The target is the SMC-Scp complex subunit ScpB from Terriglobia.

Target sequence: MKLSLPALETLAVIAYKQPITAPEIMEIRGVQGAGVLKTLVERRLIATAGRKAVIGKPILYKTTREFLVQFGLRDLAELPTLKEFQELARFDTEPAAVEPEPAPAPVATEDPAETPAPAVQDPPVEFET

Starting binder: RRYRAALRRMSEDMGVDFSDIDEEEDEEAIEFLIRFYRRAQRLPPRRRRAAYVLLGEEYLRWRQAR

All structures and binding outcomes here are computer predictions, not measurements.

The first variant, Arg35Tyr/Val53Thr, is expected to hurt binding relative to the starting design, our initial reference. Binder position 35, in helix 2, makes no lasting target contact with either side chain. Val53, in helix 3, sits against the target's Ala12, Phe67, Phe71 and Leu79. Threonine loses Ala12, and the binder's neighbouring Leu54 leaves target Tyr16. A hydroxyl probably suits this greasy pocket less well than a methyl, though the paired mutation prevents firm attribution.

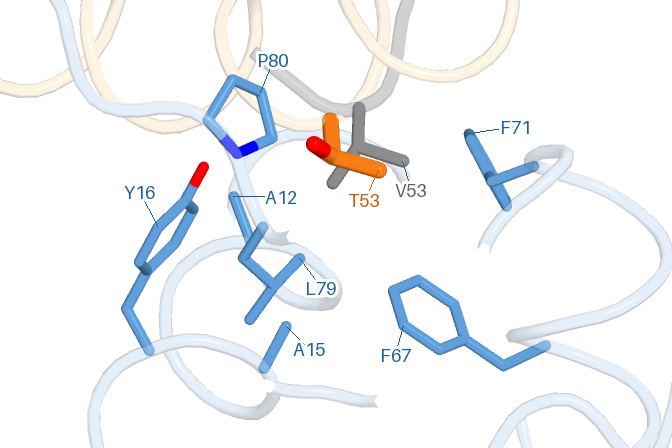
Val53Thr beside target Ala12, Phe67, Phe71 and Leu79, with the old side chain gray, the new one orange and target residues blue. In every panel, a dashed line is a polar contact in that particular model; the text counts only contacts that most of the models share.

Leu54Tyr/Leu60Ala, both in helix 3, is also expected to hurt. Tyrosine keeps the leucine's target partners, Tyr16, Pro80, Thr81, Leu82 and Phe85, while Ala60 retains target Glu9 but no longer reaches Arg29. The binder's Arg47 gains a hydrogen bond to the backbone of target Glu78, but its Ala40, Leu55 and Glu58 each lose some packing. The larger ring may push the surfaces apart, or the shorter residue at 60 may be responsible.

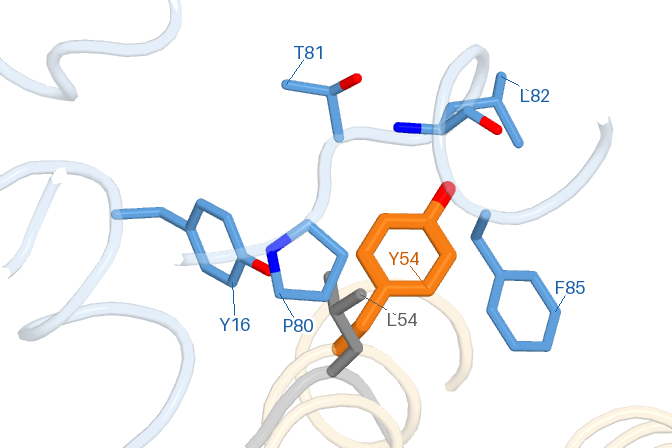
Leu54Tyr among target Tyr16, Pro80, Thr81, Leu82 and Phe85.

With Leu55Gln/Tyr59Gln, we expect binding to be badly hurt. In the reference, these helix 3 residues cover a stretch of target helix, Leu55 against Leu8 and Tyr59 against Leu5 and Glu9. The variant cannot be placed reliably, so there are no new contacts to read. Polar amides plausibly make poor cover for the target leucines, and they could also unsettle the binder's own core.

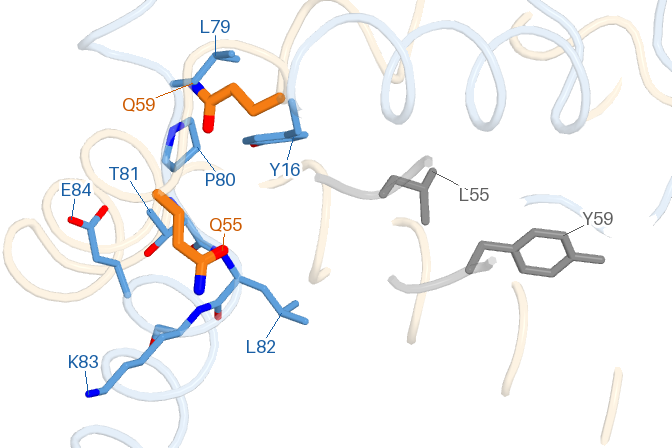
Leu55Gln/Tyr59Gln superposed on the reference pose, with target Tyr16 and Leu79 through Glu84 drawn.

Asp20Ala should make little difference. This binder loop aspartate only grazes target Pro6, and alanine has no consistent partner. The pose moves and the binder's Leu54 loses target Thr81, but the carboxylate itself appears dispensable. The reference stays.

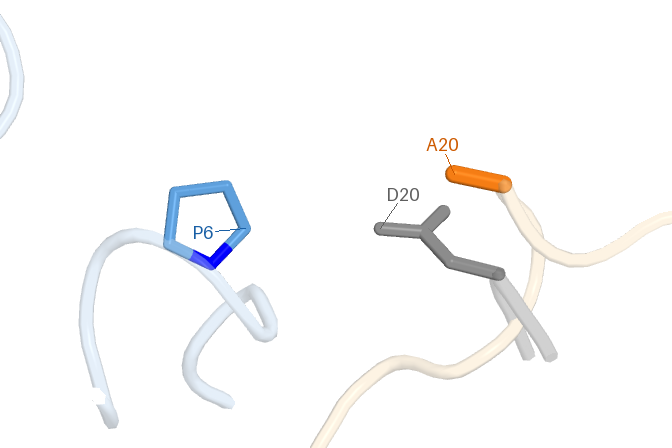
Asp20Ala near target Pro6.

The prediction for Ala50Thr is likewise essentially unchanged. Ala50, in helix 3, makes a main-chain hydrogen bond with target Phe71 and nestles against Leu73 and Pro80. Threonine preserves all this and adds a side-chain hydrogen bond to the Phe71 backbone. The binder's Arg42 picks up target Thr93, but its Leu54 loses Tyr16 and Pro80, so gains and losses may cancel. The mutation is not kept.

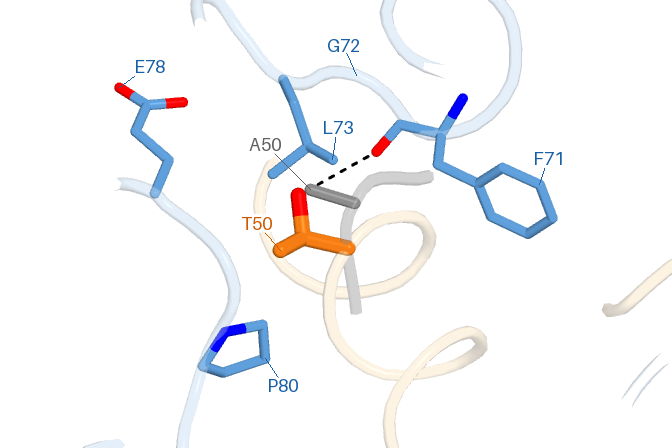
Ala50Thr beside target Phe71, Gly72, Leu73 and Pro80.

Gly15Glu/Leu54Met is expected to neither help nor hurt, and is set aside. Binder loop residue 15 hydrogen bonds to target Leu3 through the main chain, which glutamate still does. Met54 gives up target Thr81 but holds Tyr16, Pro80, Leu82 and Phe85. A flexible hydrophobe of about leucine's size seems tolerable here, at least in this pairing.

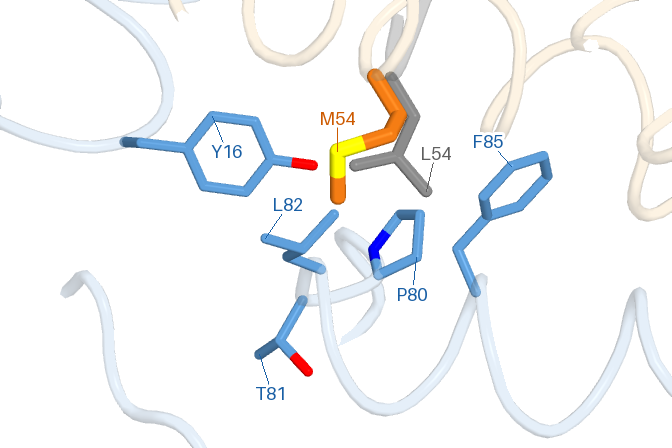
Leu54Met against target Tyr16, Pro80, Thr81, Leu82 and Phe85.

Binding is expected to suffer from Ala40Lys/Ala51Ile. These alanines, in helices 2 and 3, both lie against target Phe85. Lys40 scarcely meets the ring, whereas Ile51 keeps it and adds target Pro80, and the binder's Tyr52 settles on target Phe71. The extra packing does not pay off. My reading is that small residues leave room for Phe85 between the helices, and that bulk or charge interferes.

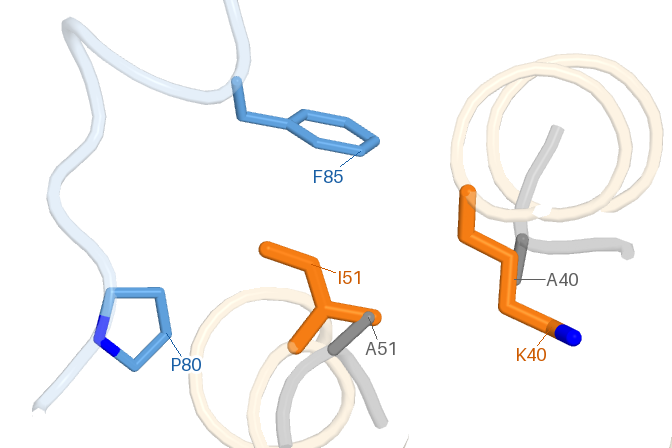
Ala40Lys/Ala51Ile beside target Pro80 and Phe85.

Val16Asp/Leu43Val, which alters two binder loops, is expected to hurt too. Val16 rests on target Leu5, while aspartate only brushes Lys2 and Leu3. Although the binder's Leu33 now reaches Leu5, its Ser11 loses a hydrogen bond to target Lys2 and its Arg63 stops packing against target Glu9. Val43 keeps the leucine's partners, target Phe85 and Leu88, so the likelier cause is a charge replacing hydrophobic cover at 16.

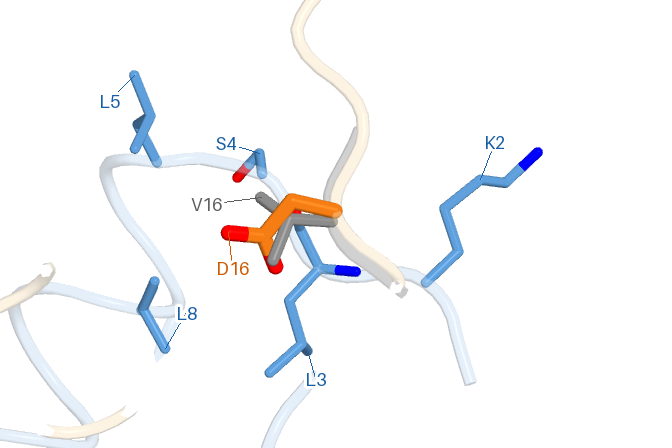
Val16Asp beside target Lys2, Leu3, Ser4, Leu5 and Leu8.

Little change is expected from Tyr52Leu, in helix 3. The tyrosine hardly reaches target Leu8, and leucine instead lies against target Phe71. In exchange, the main-chain bond from binder Gly15 to target Leu3 disappears, as does the packing of binder Leu54 on Tyr16 and binder Arg63 on Glu9. This looks like an even trade, and the reference stands.

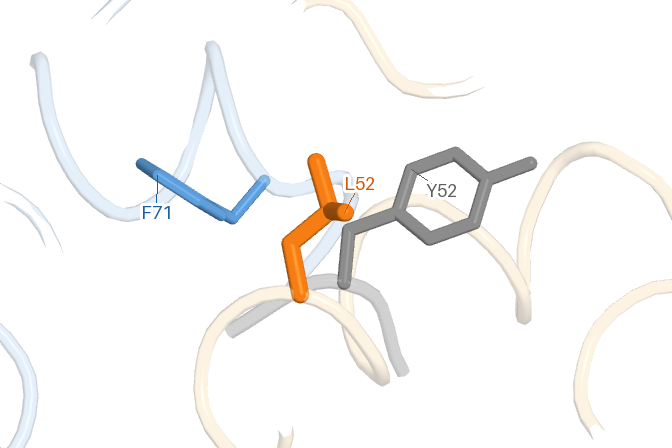
Tyr52Leu next to target Phe71.

Arg39Met is expected to help, and becomes the new reference. From helix 2, the arginine lies across target Phe85 and Ala89. Methionine keeps both and adds Gln86, while the binder's Arg42 gains target Thr93. The arginine was apparently serving as a packing residue, and methionine probably does that job better by offering a long, flexible chain without bringing charge to a nonpolar patch.

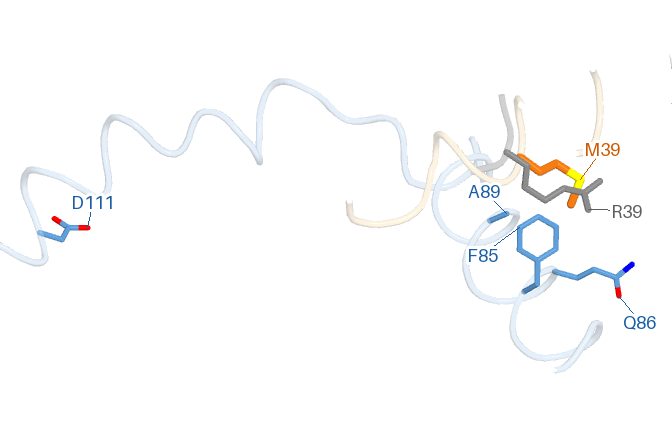
Arg39Met against target Phe85, Gln86 and Ala89.

The same substitution in helix 3, Arg47Met, is expected to hurt severely. Arg47 makes only glancing contact with target Leu88, yet without it no dependable pose emerges. The contacts do not explain so large an effect.

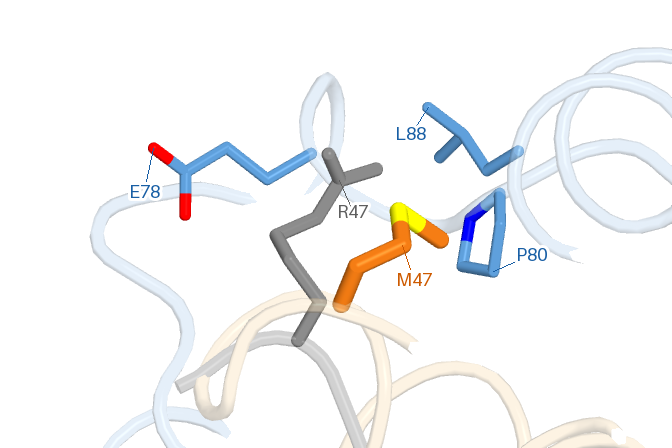
Arg47Met superposed on the reference pose, near target Glu78, Pro80 and Leu88.

Leu54Thr/Glu58Ile, in helix 3, should hurt binding. Threonine forms a hydrogen bond to target Tyr16 and keeps Phe85, but abandons Pro80, Thr81 and Leu82. Position 58 switches from target Leu82 to Phe85, and the binder's Glu57 takes up Leu82. Binder Ala40 and Arg42 also lose their hold on target Phe85 and Thr93, respectively. The new hydrogen bond seems poor compensation for an underfilled hydrophobic site.

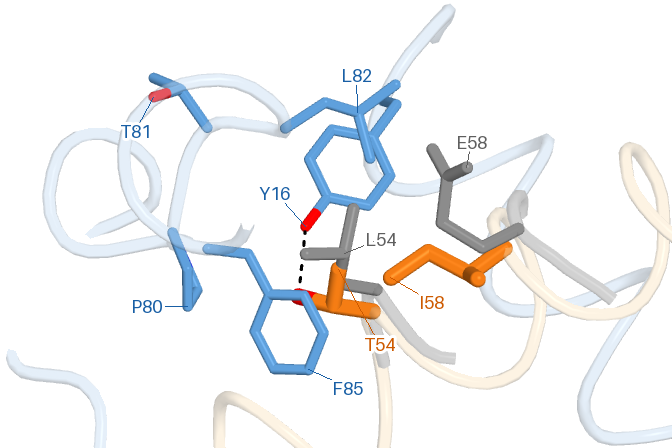
Leu54Thr/Glu58Ile among target Tyr16, Pro80, Thr81, Leu82 and Phe85.

For Leu54Ala, the expected harm is large. Alanine touches only target Phe85, leaving Pro80, Thr81 and Leu82 behind. The losses spread: binder Ala40 leaves Phe85, Arg42 leaves target Thr93, and Ala50 loses its main-chain bond to target Phe71. This single mutation isolates the importance of Leu54, which appears to seat the surrounding interface as well as fill its own pocket.

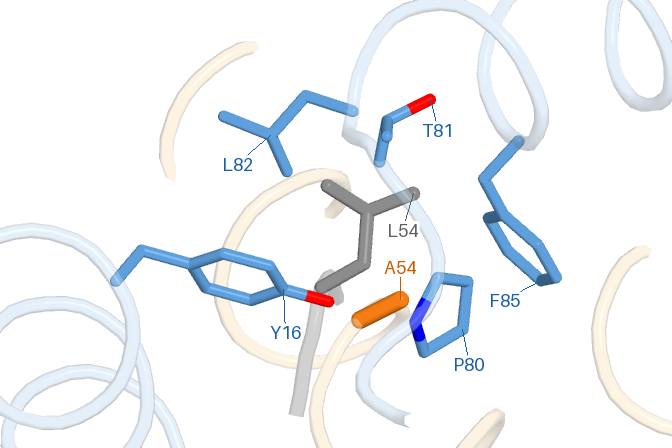
Leu54Ala with target Tyr16, Pro80, Thr81, Leu82 and Phe85.

Met39Ile/Arg42Gly, in helix 2, is expected to hurt. Isoleucine holds target Phe85 and Ala89 but falls short of Gln86, and glycine trades the arginine's packing on target Thr93 for a faint touch on Asp92. Shorter reach could matter, as could the low helix propensity of glycine, and this pair cannot separate the two.

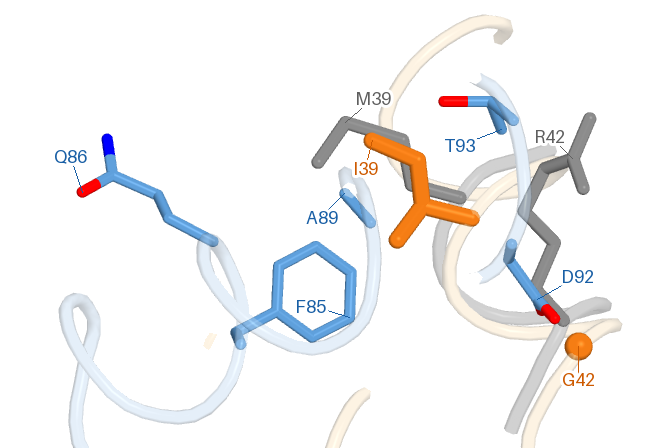
Met39Ile/Arg42Gly beside target Phe85, Gln86, Ala89, Asp92 and Thr93.

We expect Asp17Gln/Tyr59Gly to hurt a great deal. In the binder loop, Gln17 keeps the main-chain bond to target Leu3 and adds one to Leu5, while Val16 gains target Leu8. In helix 3, however, Gly59 loses target Leu5 and nearly loses Glu9. Further along, binder Arg63 and Gln64 no longer bond to the backbone of target Arg29, and the Arg42 contact with target Thr93 goes as well. Both variants lacking Tyr59 fare very poorly, which suggests its ring supports this end of the helix, although neither changes it alone.

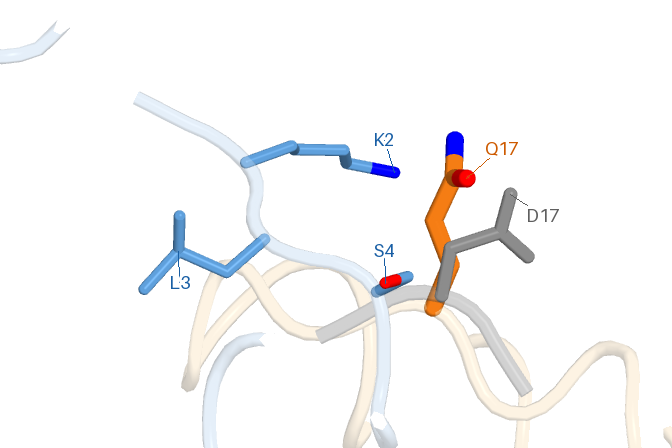
Asp17Gln alongside target Lys2, Leu3 and Ser4.

Arg63Glu is expected to leave binding about where it is. Late in helix 3, Arg63 packs against target Glu9, forms a salt bridge with it, and hydrogen bonds to the backbone of target Arg29. Glutamate loses all of this and sits near the like-charged Glu9, and binder Arg42 again leaves target Thr93. Perhaps the salt bridge is worth little because the arginine also lies close to the positive charge of Arg29. The reference keeps its arginine.

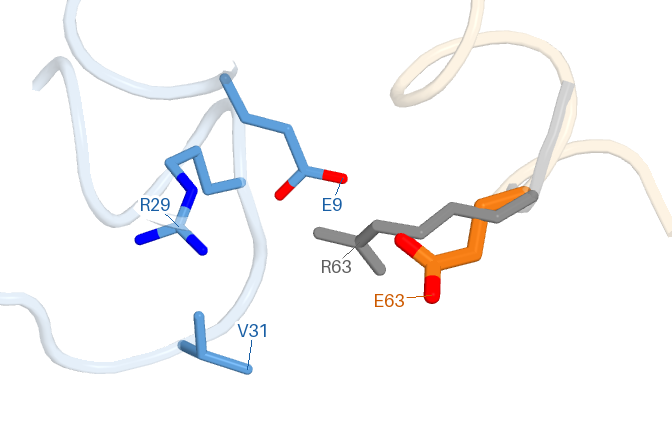
Arg63Glu near target Glu9, Arg29 and Val31.

Leu54Met/Glu57Trp is predicted to hurt. Glu57, in helix 3, leans on target Tyr16, and tryptophan spreads over Ala12, Val13, Tyr16 and Lys17. Met54 meanwhile keeps only target Pro80 and Phe85, binder Arg46 loses a salt bridge to target Glu78, and binder Arg42 loses target Thr93. Since methionine was tolerated earlier, the indole may be gaining its surface at the expense of the fit around 54.

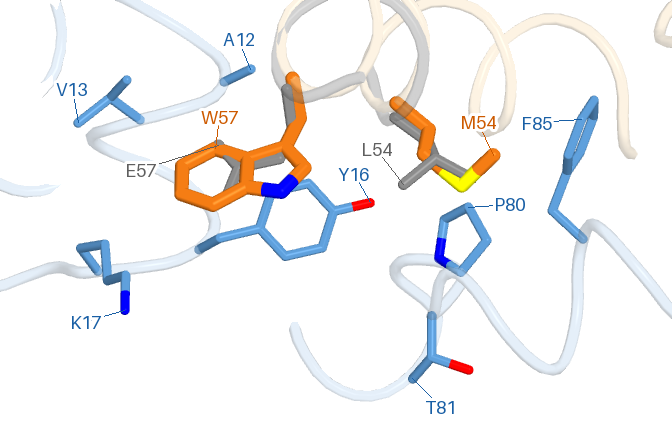
Leu54Met/Glu57Trp with target Ala12, Val13, Tyr16, Lys17, Pro80 and Phe85.

Glu57Arg/Gln64Arg, both in helix 3, is expected to help and becomes the reference. Arg57 stays on target Tyr16, where a guanidinium may suit the aromatic ring better than a carboxylate. Gln64 hydrogen bonds to the backbone of target Ile28 and Arg29, whereas Arg64 bonds to that of Glu27 and Ile28 and packs along Arg29. These residues end a target helix, where exposed carbonyls typically welcome a positive charge. The binder's Arg42 lets go of target Thr93, and either mutation or both could account for the gain.

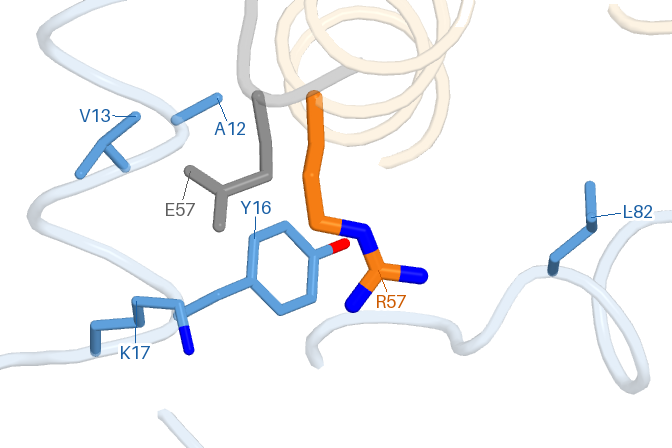
Glu57Arg beside target Ala12, Val13, Tyr16, Lys17 and Leu82.

That variant is the best of the run. It carries Arg39Met/Glu57Arg/Gln64Arg, has a confidently modelled interface, and is predicted to bind far better than the starting design.

Final binder: RRYRAALRRMSEDMGVDFSDIDEEEDEEAIEFLIRFYRMAQRLPPRRRRAAYVLLGREYLRWRRAR

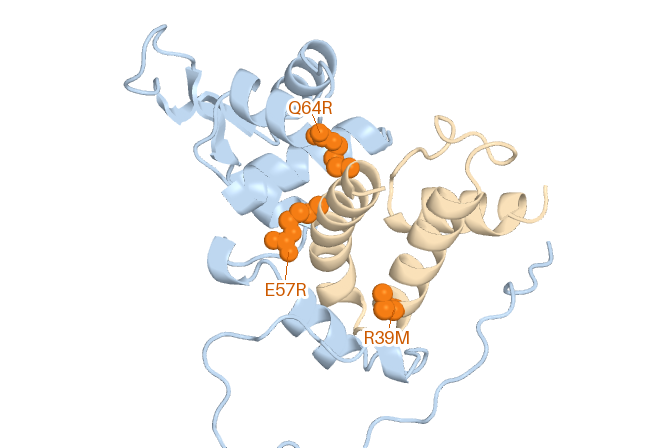
The final complex, with the target pale blue, the binder pale orange and the side chains that differ from the start as orange spheres.

For this target, the predictions favor a hydrophobic centre on binder helix 3. Position 54 needs a leucine-sized side chain against target Pro80, Leu82 and Phe85, and Val53 suits the pocket formed by target Ala12, Phe67, Phe71 and Leu79. Around target Phe85, the preferred arrangement has small residues at binder positions 40 and 51 and methionine at 39. Near target Leu5, the binder's Val16, Leu55 and Tyr59 are best retained, along with the loop's main-chain bonds to target Leu3. At the edges, the predictions favor arginines together at binder positions 57 and 64, facing target Tyr16 and the backbone around Ile28, and retaining Arg47, for reasons that remain unclear.

Binder positions 15, 20, 50, 52 and 63 tolerate the substitutions tried. The changes to avoid are shrinking Leu54, putting polar groups on the hydrophobic patches, and crowding the centre with bulky side chains, since added contacts often come with losses nearby and no predicted gain in binding.